# Recognition of a small zinc finger protein by an antibody Fv

A surface that mixes exposed aromatic rings with charged side chains poses a double problem: a binder has to displace water from the nonpolar parts without stranding the charges beside them. Such a surface is found on the small CPxCG-related zinc finger protein from Acrocarpospora, whose sequence here may represent a single domain. No binding measurements enter this account; structures and outcomes alike were predicted.

Target: MAYADWLAIYDRSYEDPPSTNIAECPDCGARELRLAFVQDTWNPERGVPRFWCGSCLTGIFFCGFTMPENATVVSAAEIPNFRIISPDD

Starting Fv: VH: QVQLVQSGGGVVQPRRSLRLSCAASGFTFSKYAMHWVRQAPGKGLEWVAVISYDGSNKYYADSVKGRFTVSRDNSKNTLYLQMNSLRAEDTSVYYCARDLHESDEDQFATGDLGTWGQGTLVTVSS VL: QPVLTQPPSASGSPGQRVTISCSGSSSRFERSFVNWYQQLPGTAPKLLIYSNKKRPSGVPDRFSGSKSGTSASLAISGLQSEDEAVYYCAAPSRDEGQPIVFGGGTKLTVL

Predicted complex (target, then binder):
Amino acid sequence: MAYADWLAIYDRSYEDPPSTNIAECPDCGARELRLAFVQDTWNPERGVPRFWCGSCLTGIFFCGFTMPENATVVSAAEIPNFRIISPDD
Amino acid sequence: QVQLVQSGGGVVQPRRSLRLSCAASGFTFSKYAMHWVRQAPGKGLEWVAVISYDGSNKYYADSVKGRFTVSRDNSKNTLYLQMNSLRAEDTSVYYCARDLHESDEDQFATGDLGTWGQGTLVTVSS
Amino acid sequence: QPVLTQPPSASGSPGQRVTISCSGSSSRFERSFVNWYQQLPGTAPKLLIYSNKKRPSGVPDRFSGSKSGTSASLAISGLQSEDEAVYYCAAPSRDEGQPIVFGGGTKLTVL
């Protein structure tokens, strides 16, 4: 299922950021996956992960998680709008 | 004082519909994501749905997807749950709950349920 | 889909300290922030702890939370008879479209 595929790649990208560069988008096949965090203003240890394909602008939605030490932290303005995959898609 | 007052519950037959309401006061309703959580009699809590502060994003538990619709009317400070095609396993006390923090354009909900309504019993039986 | 495991029951005497555990086995639980809710008999749940250890305004400091790896704990010190309730842990989840997963609950009896 598409959401499960996205989630599995996200989990790997979280644990091993360089693996993101060679992973293929589950929807379009492009190697354009991106993982970045928008740091939470209430809790600086927390960030909202954004995980999307730069080619087809599809990705998954998350609540805030602990950011890893090597997280790519960006402002929200640096992240394009993308269509969010639902678990029942 | 922050308050959520619920209404609209009752006894209903299977395959019928019911709409729950949750009226908000004491805070700026249109700045907060809202949730529905249910609890079957004698059982634990089950998250049902969330709606963003402006209504543009909605998520549902798999158990209700396609049958339930969450909505809000920010001009009336009211949250709704439209429950269609009701089943016996939907019998529960339904709670509305407010997300703890004001939403922003980058994070519409935290899932920290700070304020809860009193609960509304829905009984689905033949 | 992540499962949050709590003991079904716990007990303590007035004035004692009790802890309630909550465990998950996924990498998503390890990176998650855990909440605790108190449900007194016949009432709606109440948020006791959010973000692993933070207390909302009005929650006394005898309630404390902690999290380490695959396990979170709620500690209640100076136990009182009114603490008799069911306690739920919760964490966000993106598995299968449920942004919040609750544990099964721990019924605390004050002896």
């Amino acid at each position: 299922m598409a959401y499960a595929d996205w989630l599995a790649i996200y989990d790997r990208s979280y644990e091993d950021p360089p693996s993101t560069n060679i992973a293929e988008c589950p929807d379009c096949g492009a190697r354009e996956l991106r993982l970045a965090f928008v740091q939470d203003t209430w809790n600086p240890e927390r960030g909202v992960p954004r995980f999307w394909c730069g080619s087809c602008l599809t990705g998954i939605f998350f609540c805030g998680f602990t950011m890893p030490e090597n997280a790519t932290v960006v402002s929200a303005a640096e992240i394009p709008n993308f269509r969010i995959i639902s678990p029942d898609d | 004082q922050v308050q959520l007052v619920q209404s609209g519950g009752g006894v209903v037959q299977p395959r019928r519909s019911l709409r729950l309401s949750c009226a908000a006061s004491g805070f700026t309703f249109s700045k907060y994501a809202m949730h529905w959580v249910r609890q079957a009699p004698g059982k634990g809590l089950e998250w049902v749905a969330v709606i963003s502060y402006d209504g543009s994003n909605k998520y549902y538990a798999d158990s209700v997807k396609g049958r339930f619709t969450v909505s809000r009317d920010n001009s009336k400070n009211t949250l709704y749950l439209q429950m269609n095609s009701l089943r016996a396993e939907d019998t529960s006390v339904y709670y509305c709950a407010r997300d703890l923090h004001e939403s922003d354009e980058d994070q519409f909900a935290t899932g920290d349920l700070g304020t809860w309504g009193q609960g509304t019993l829905v009984t689905v039986s033949s | 889909q992540p499962v949050l495991t709590q003991p079904p029951s716990a007990s303590g005497s007035p004035g004692q300290r009790v802890t309630i555990s909550c465990s998950g086995s996924s990498s998503r639980f390890e990176r998650s922030f855990v909440n605790w809710y108190q449900q007194l008999p016949g009432t709606a749940p109440k948020l006791l702890i959010y973000s692993n250890k933070k207390r909302p305004s009005g929650v006394p400091d005898r309630f404390s939370g902690s999290k380490s790896g695959t396990s979170a704990s709620l500690a209640i010190s100076g136990l009182q008879s009114e603490d008799e309730a069911v306690y739920y842990c919760a964490a966000p989840s993106r598995d299968e479209g449920q942004p919040i997963v609750f544990g099964g609950g721990t019924k605390l009896t004050v002896l």

Residues are numbered sequentially along each chain, not by an antibody convention. Each variant was made from, and compared with, the best design so far, called the baseline. The first baseline was the starting Fv, which could not be placed reliably on the target.

## 1. Light-chain S32→G/R94→W

Bearing light-chain S32→G/R94→W, the Fv was predicted to bind with about unchanged strength, and the mutations were not kept. CDR-L1 lost a hydroxyl, and CDR-L3 traded a positive charge for a large indole. The binding geometry remained uncertain, so no contacts could be assigned.

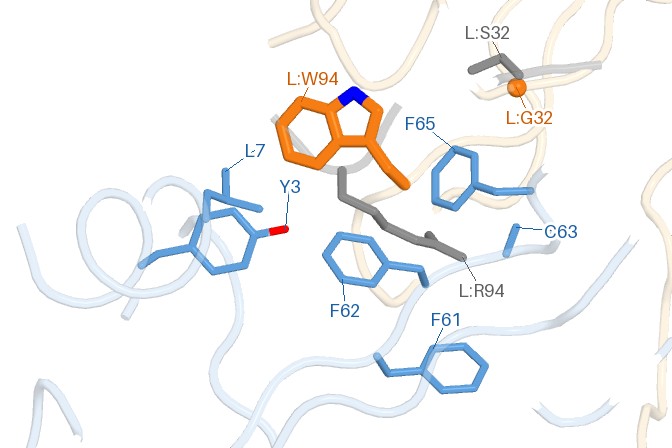
Light-chain S32→G/R94→W, with old side chains in gray, new ones in orange, and target Y3, L7, F61, F62, C63 and F65 in blue. Here and below, any dashes link polar atoms that lie close in one sampled model; only those that persist from model to model count as bonds in the text.

## 2. Light-chain R28→H/G97→T

Against the target, the light-chain R28→H/G97→T variant was computed to perform on par with the baseline, which stayed in place. A shorter, mostly neutral side chain in CDR-L1 and a branched one in CDR-L3 still left the Fv without a defined orientation.

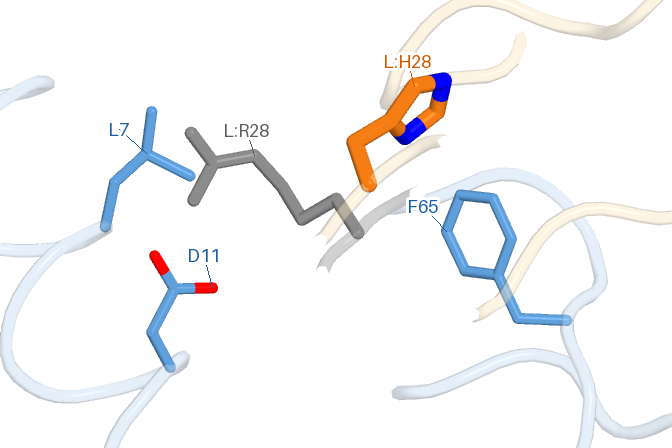
Light-chain R28→H, with target L7, D11 and F65.

## 3. Light-chain R28→Y/F33→E

When light-chain R28→Y/F33→E was introduced, the predicted complex was weaker, and the pair was dropped. CDR-L1 became more negative, gaining a ring at one position and losing one at another. Without a dependable geometry, neither mutation could be singled out.

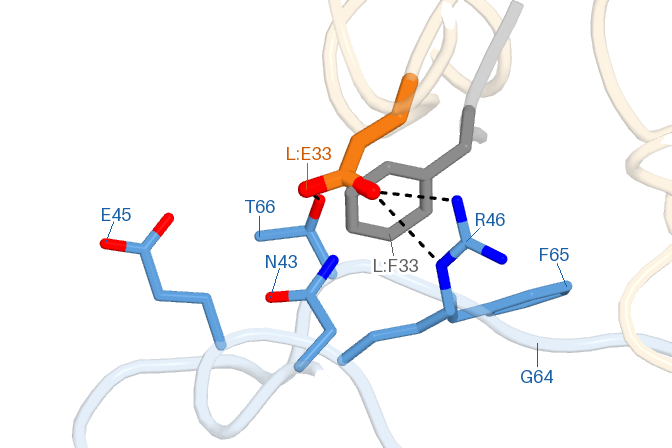
Light-chain F33→E, with target N43, E45, R46, F65 and T66.

## 4. Light-chain S27→D/F33→L

For the light-chain S27→D/F33→L variant, predicted affinity fell, and the starting Fv remained the baseline. Contacts were again unresolved. Variants 3 and 4 both removed light-chain F33, hinting that its ring was useful, although both also made the loop more negative.

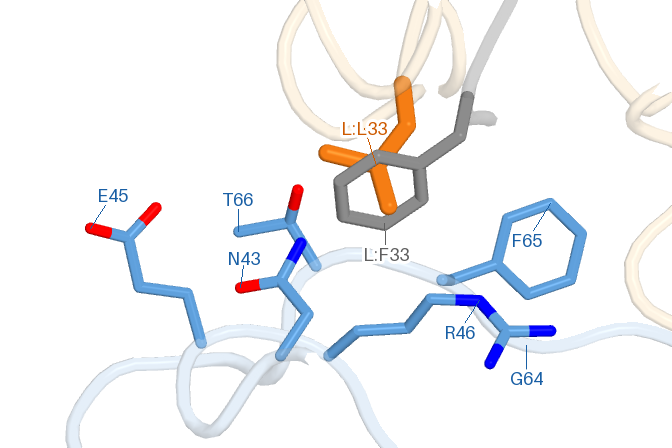
Light-chain F33→L, with target N43, E45, R46, F65 and T66.

## 5. Light-chain Q98→N

The Fv carrying light-chain Q98→N roughly matched the baseline in predicted binding and was not taken forward. The mutation shortened a CDR-L3 side chain while preserving its amide. The asparagine made no persistent contact with the target, consistent with the neutral result.

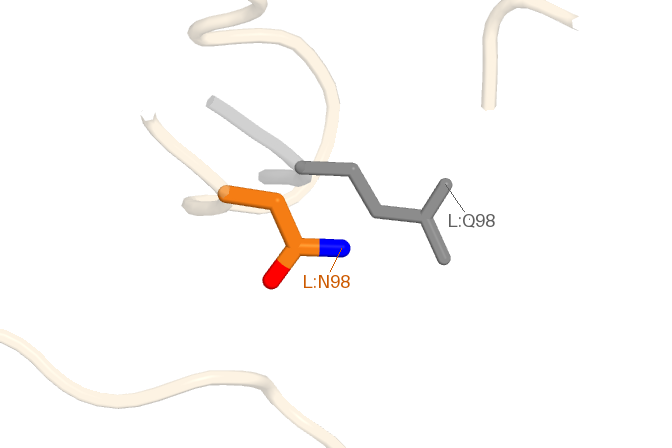
Light-chain Q98→N, with no target residue near enough to be drawn.

## 6. Heavy-chain F108→I/light-chain P92→M

Once the Fv acquired heavy-chain F108→I/light-chain P92→M, the complex was expected to be about as stable as before, and the baseline stood. Unlike the starting Fv, this variant could be placed: the CDR-H3 isoleucine lay against target F61 and the CDR-L3 methionine against target C63. Plausible nonpolar contacts were thus no guarantee of a gain.

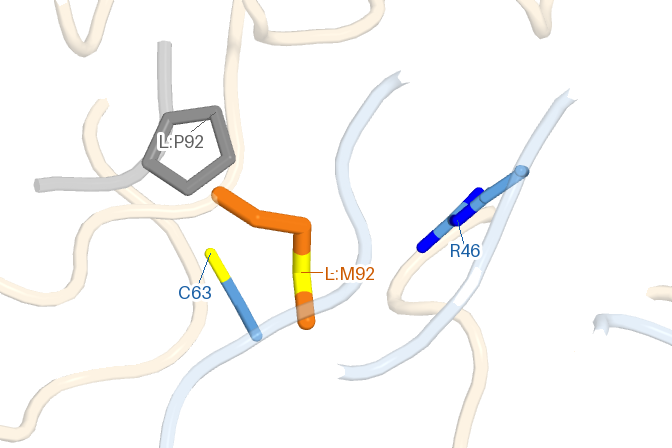
Light-chain P92→M, with target R46 and C63.

## 7. Heavy-chain N57→E/light-chain R94→Y

Bearing heavy-chain N57→E/light-chain R94→Y, the Fv was predicted to bind far more strongly and became the new baseline. Where the starting geometry had been uncertain, light-chain Y94 now rested against target F62 and F65, and its backbone formed a hydrogen bond to target Y3. Heavy-chain E57, in CDR-H2, had no consistent partner.

A neutral ring plausibly suited this aromatic patch better than a charged arginine. Aromaticity alone seemed insufficient, since tryptophan had brought no gain in variant 1. The accompanying mutations differed, however, and a contribution from the glutamate could not be excluded.

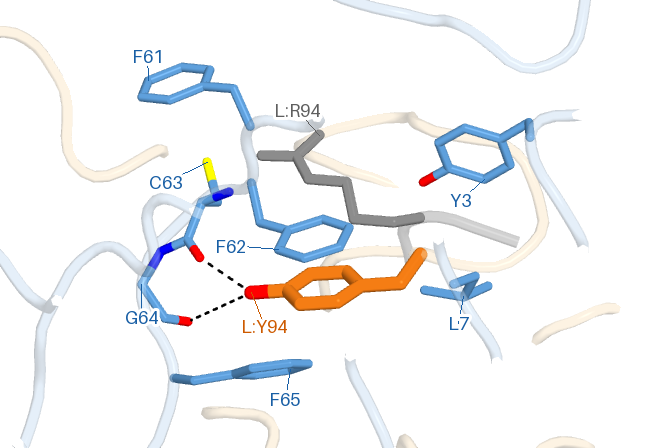
Light-chain R94→Y, with target Y3, L7, F61, F62 and F65.

## 8. Light-chain S32→A/P99→G

The light-chain S32→A/P99→G variant performed on par with the baseline in the predictions and was not kept. The alanine settled against target F65, which the serine had only grazed, while the glycine gave up the proline's contact with target C63. Elsewhere, light-chain Q98 reached target F62, and heavy-chain D106 lost its packing against target S75. These gains and losses may have cancelled.

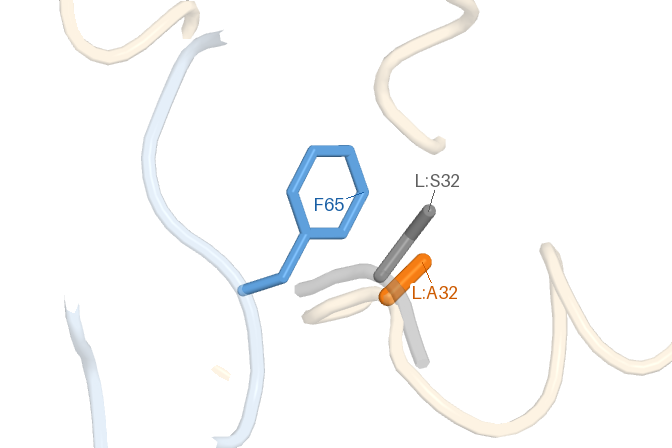
Light-chain S32→A, with target F65.

## 9. Light-chain P92→L/Y94→P

When light-chain P92→L/Y94→P was introduced, the modelled complex was weaker, and the baseline was retained. The leucine kept the contact with target C63 and added target G64. Proline at position 94 preserved the backbone hydrogen bond to target Y3 and the contact with target F62, but no longer reached target F65. Loss of the tyrosine's broad face was a plausible cause, though the leucine may also have mattered.

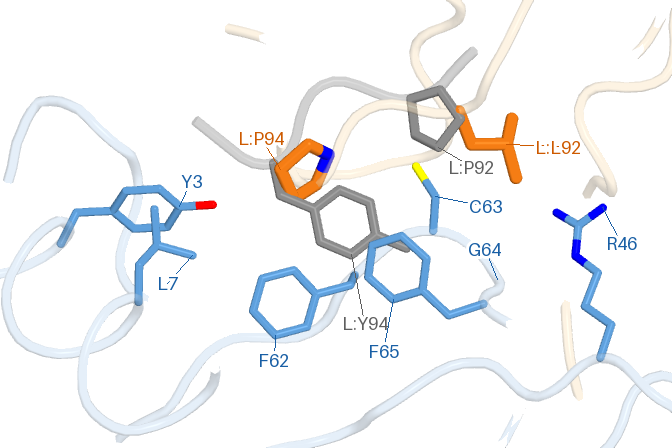
Light-chain P92→L/Y94→P, with target Y3, F62, C63, G64 and F65.

## 10. Light-chain R31→I/Y94→H

For the light-chain R31→I/Y94→H variant, computed affinity fell, and both mutations were discarded. The isoleucine preserved the arginine's packing against target Y14 and F65 and its backbone hydrogen bonds with target T66, but could not replace its salt bridges to target D11 and E15.

The histidine kept the links to target Y3 and F65 and exchanged target F62 for L7, Y10 and C63, while heavy-chain Y59 parted from target F61. Because the histidine remained well engaged, the missing salt bridges offered the simpler, though unproven, explanation.

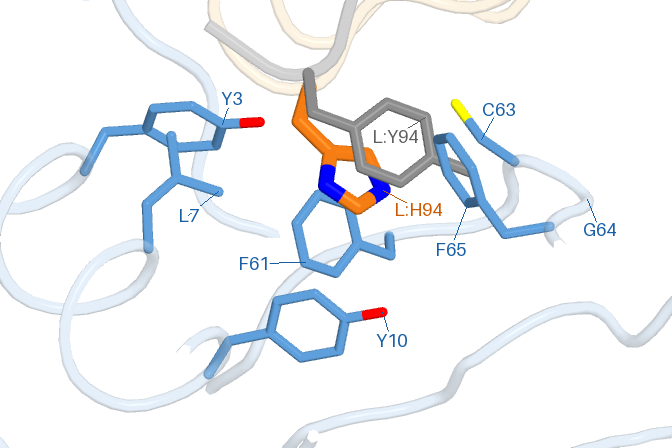
Light-chain Y94→H, with target Y3, L7, Y10, C63 and F65.

## 11. Light-chain Y94→R/P99→G

The Fv carrying light-chain Y94→R/P99→G underperformed the baseline in predicted binding and was set aside. The restored arginine lost the tyrosine's contacts and merely brushed target C63 and P87, and the glycine let go of target C63. The wider interface shifted too: light-chain D95 and E96 met target F62 and P87, respectively, while heavy-chain Y59 left target F61 and heavy-chain D106 left target S75 and A76.

Light-chain P99→G had been tolerated in variant 8, and heavy-chain E57 was still present, so the result strengthened the case for the tyrosine.

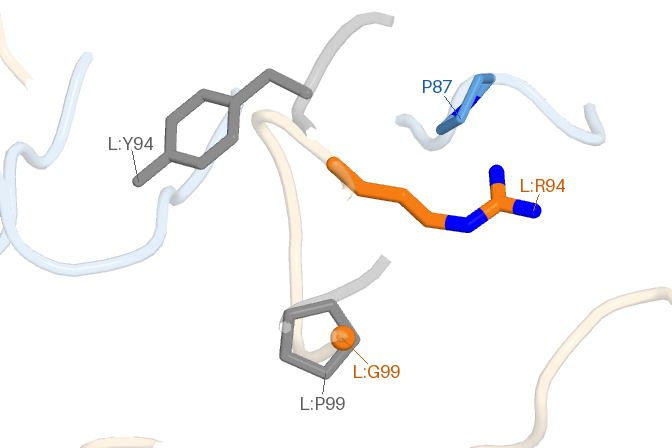
Light-chain Y94→R/P99→G, with target P87 and the old binder superimposed on the new pose.

## 12. Light-chain K53→Y

Once the Fv acquired light-chain K53→Y, the complex was predicted to be about as stable as before, and the lysine stayed. Neither side chain engaged the target consistently from this CDR-L2 position, so the added ring presumably had nothing to bury.

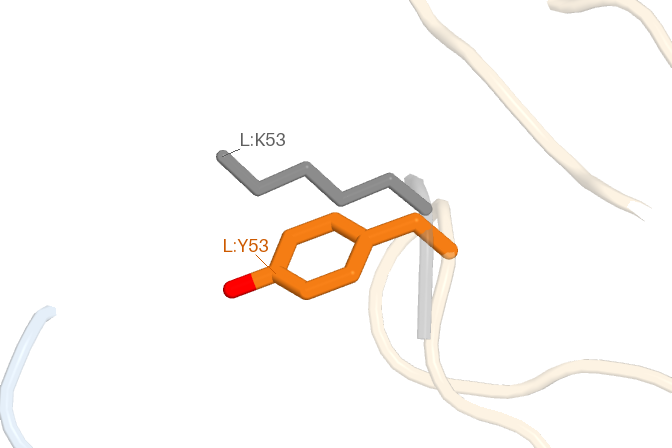
Light-chain K53→Y, with no target residue near enough to be drawn.

## 13. Heavy-chain F108→P

Bearing heavy-chain F108→P, the Fv was predicted to bind more strongly and became the baseline. The phenylalanine had made only glancing contact with target F61, whereas the proline fitted against V38 and V48 on the target's strands. Heavy-chain Y59 and D62 gained contacts with target I84 and D88, respectively, and heavy-chain K65 formed a hydrogen bond to target S86. Heavy-chain D106 lost its packing against target V38 and S75 and its hydrogen bond to the backbone of target A76.

Here the gain belonged to a single mutation. Proline is compact and restricts the backbone, so it may have shaped CDR-H3 to fit the valines. Isoleucine had brought no gain in variant 6, albeit in a different background.

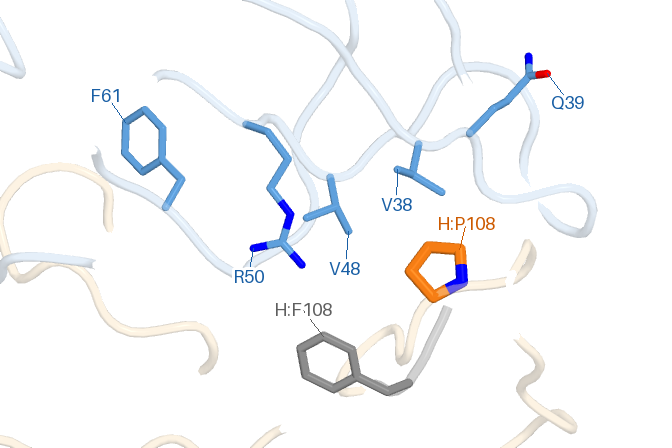
Heavy-chain F108→P, with target V38, Q39, V48, R50 and F61.

## 14. Heavy-chain D106→Y/light-chain S32→N

Against the target, the heavy-chain D106→Y/light-chain S32→N variant was computed to perform far worse than the baseline and was dropped. The aspartate had skimmed target V38, Q39, S75 and A76, and the tyrosine stayed in light contact with only V38 and Q39. The asparagine pressed more closely on target F65 than the serine had, and heavy-chain Q107 gained packing against target D40. Both mutations added bulk, but the contacts did not explain so large a loss.

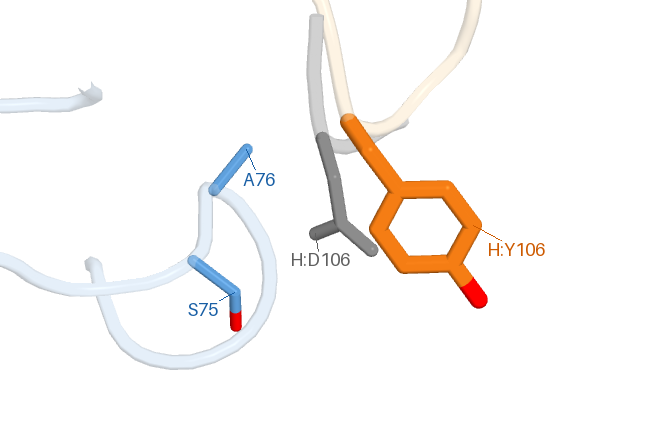
Heavy-chain D106→Y, with target S75 and A76.

## 15. Light-chain R31→P/E96→Y

When light-chain R31→P/E96→Y was introduced, the predicted complex was far weaker, and the baseline was retained. The variant could no longer be placed reliably. Beforehand, the glutamate had scarcely reached target P87, whereas the arginine had paired with target D11 and E15, lain against target Y14 and hydrogen-bonded through its backbone to target T66.

Proline has neither a charge nor a backbone NH, so it could have disrupted both kinds of polar interaction. That would fit the smaller loss in variant 10, where the backbone bonds survived, although neither variant changed the arginine alone.

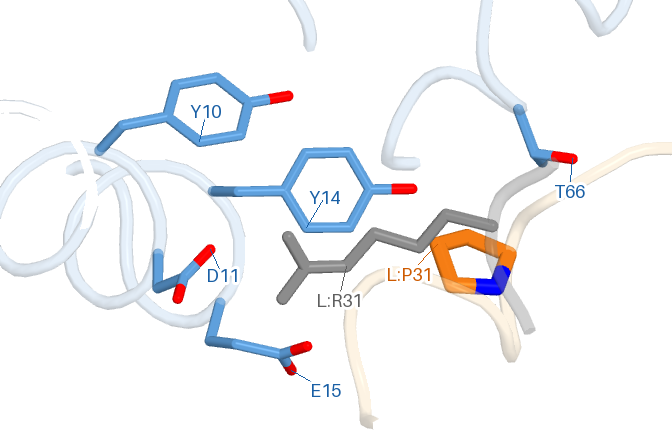
Light-chain R31→P, with target Y10, D11, Y14, E15 and T66.

## 16. Heavy-chain Y59→H/light-chain S32→A

The Fv carrying heavy-chain Y59→H/light-chain S32→A outperformed the baseline in predicted binding, and both mutations were kept. The histidine lay against target F62, whereas the tyrosine had met target I84. The alanine, like the serine, grazed target F65, and it also came near target T66. Bringing CDR-H2 onto the aromatic patch may have helped, and the alanine had given no net gain in variant 8, but neither mutation was tested alone.

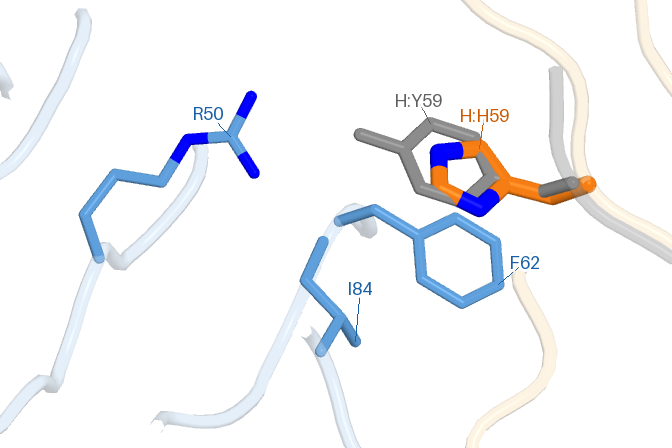
Heavy-chain Y59→H, with target R50, F62 and I84.

## The resulting interface

Variant 16 was the best design overall, with a confidently modelled interface and far better predicted binding than the starting Fv. It carried heavy-chain N57→E/Y59→H/F108→P and light-chain S32→A/R94→Y.

Final Fv: VH: QVQLVQSGGGVVQPRRSLRLSCAASGFTFSKYAMHWVRQAPGKGLEWVAVISYDGSEKHYADSVKGRFTVSRDNSKNTLYLQMNSLRAEDTSVYYCARDLHESDEDQPATGDLGTWGQGTLVTVSS VL: QPVLTQPPSASGSPGQRVTISCSGSSSRFERAFVNWYQQLPGTAPKLLIYSNKKRPSGVPDRFSGSKSGTSASLAISGLQSEDEAVYYCAAPSYDEGQPIVFGGGTKLTVL

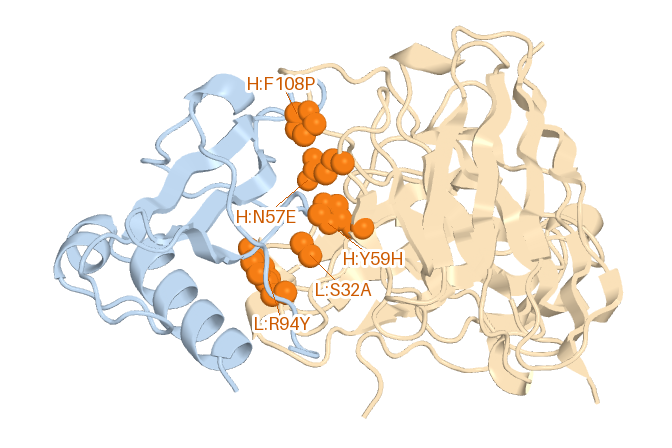
The whole final complex, with the target in pale blue, the binder in pale orange and side chains that differ from the start as orange spheres.

## What this target asks of a binder

On the light chain, the predictions favored tyrosine at position 94. In the final complex it lay among target L7, Y10, F61 and F65, hydrogen-bonding to target Y10 and, through its backbone, to target Y3. Light-chain P92 and P99 extended the nonpolar cover over target F62, C63 and F65. The predictions also favored arginine at light-chain position 31, with its charge facing target D11 and E15 and its backbone bonded to target T66. Light-chain R28 likewise paired with target D11, and the ring of light-chain F33 lay across target N43, E45, R46, F65 and T66.

On the heavy chain, the favored design set a compact proline at position 108 against target V38 and V48, and a histidine at position 59 against target F62. Heavy-chain E57, initially unpartnered, ended in a salt bridge with target R50. Heavy-chain D112 paired with target R46, heavy-chain Q107 hydrogen-bonded to target D40 and T41, and heavy-chain H101 and Q107 met target W42, although these residues were never varied.

The predictions argued against replacing light-chain R31, F33 or Y94, and against enlarging heavy-chain D106 and light-chain position 32 together, with the caveat that each warning came from paired mutations. Overall, they favored well-fitted rings on the target's nonpolar patches, complementary charges around them, and a CDR-L1 backbone free to hydrogen-bond.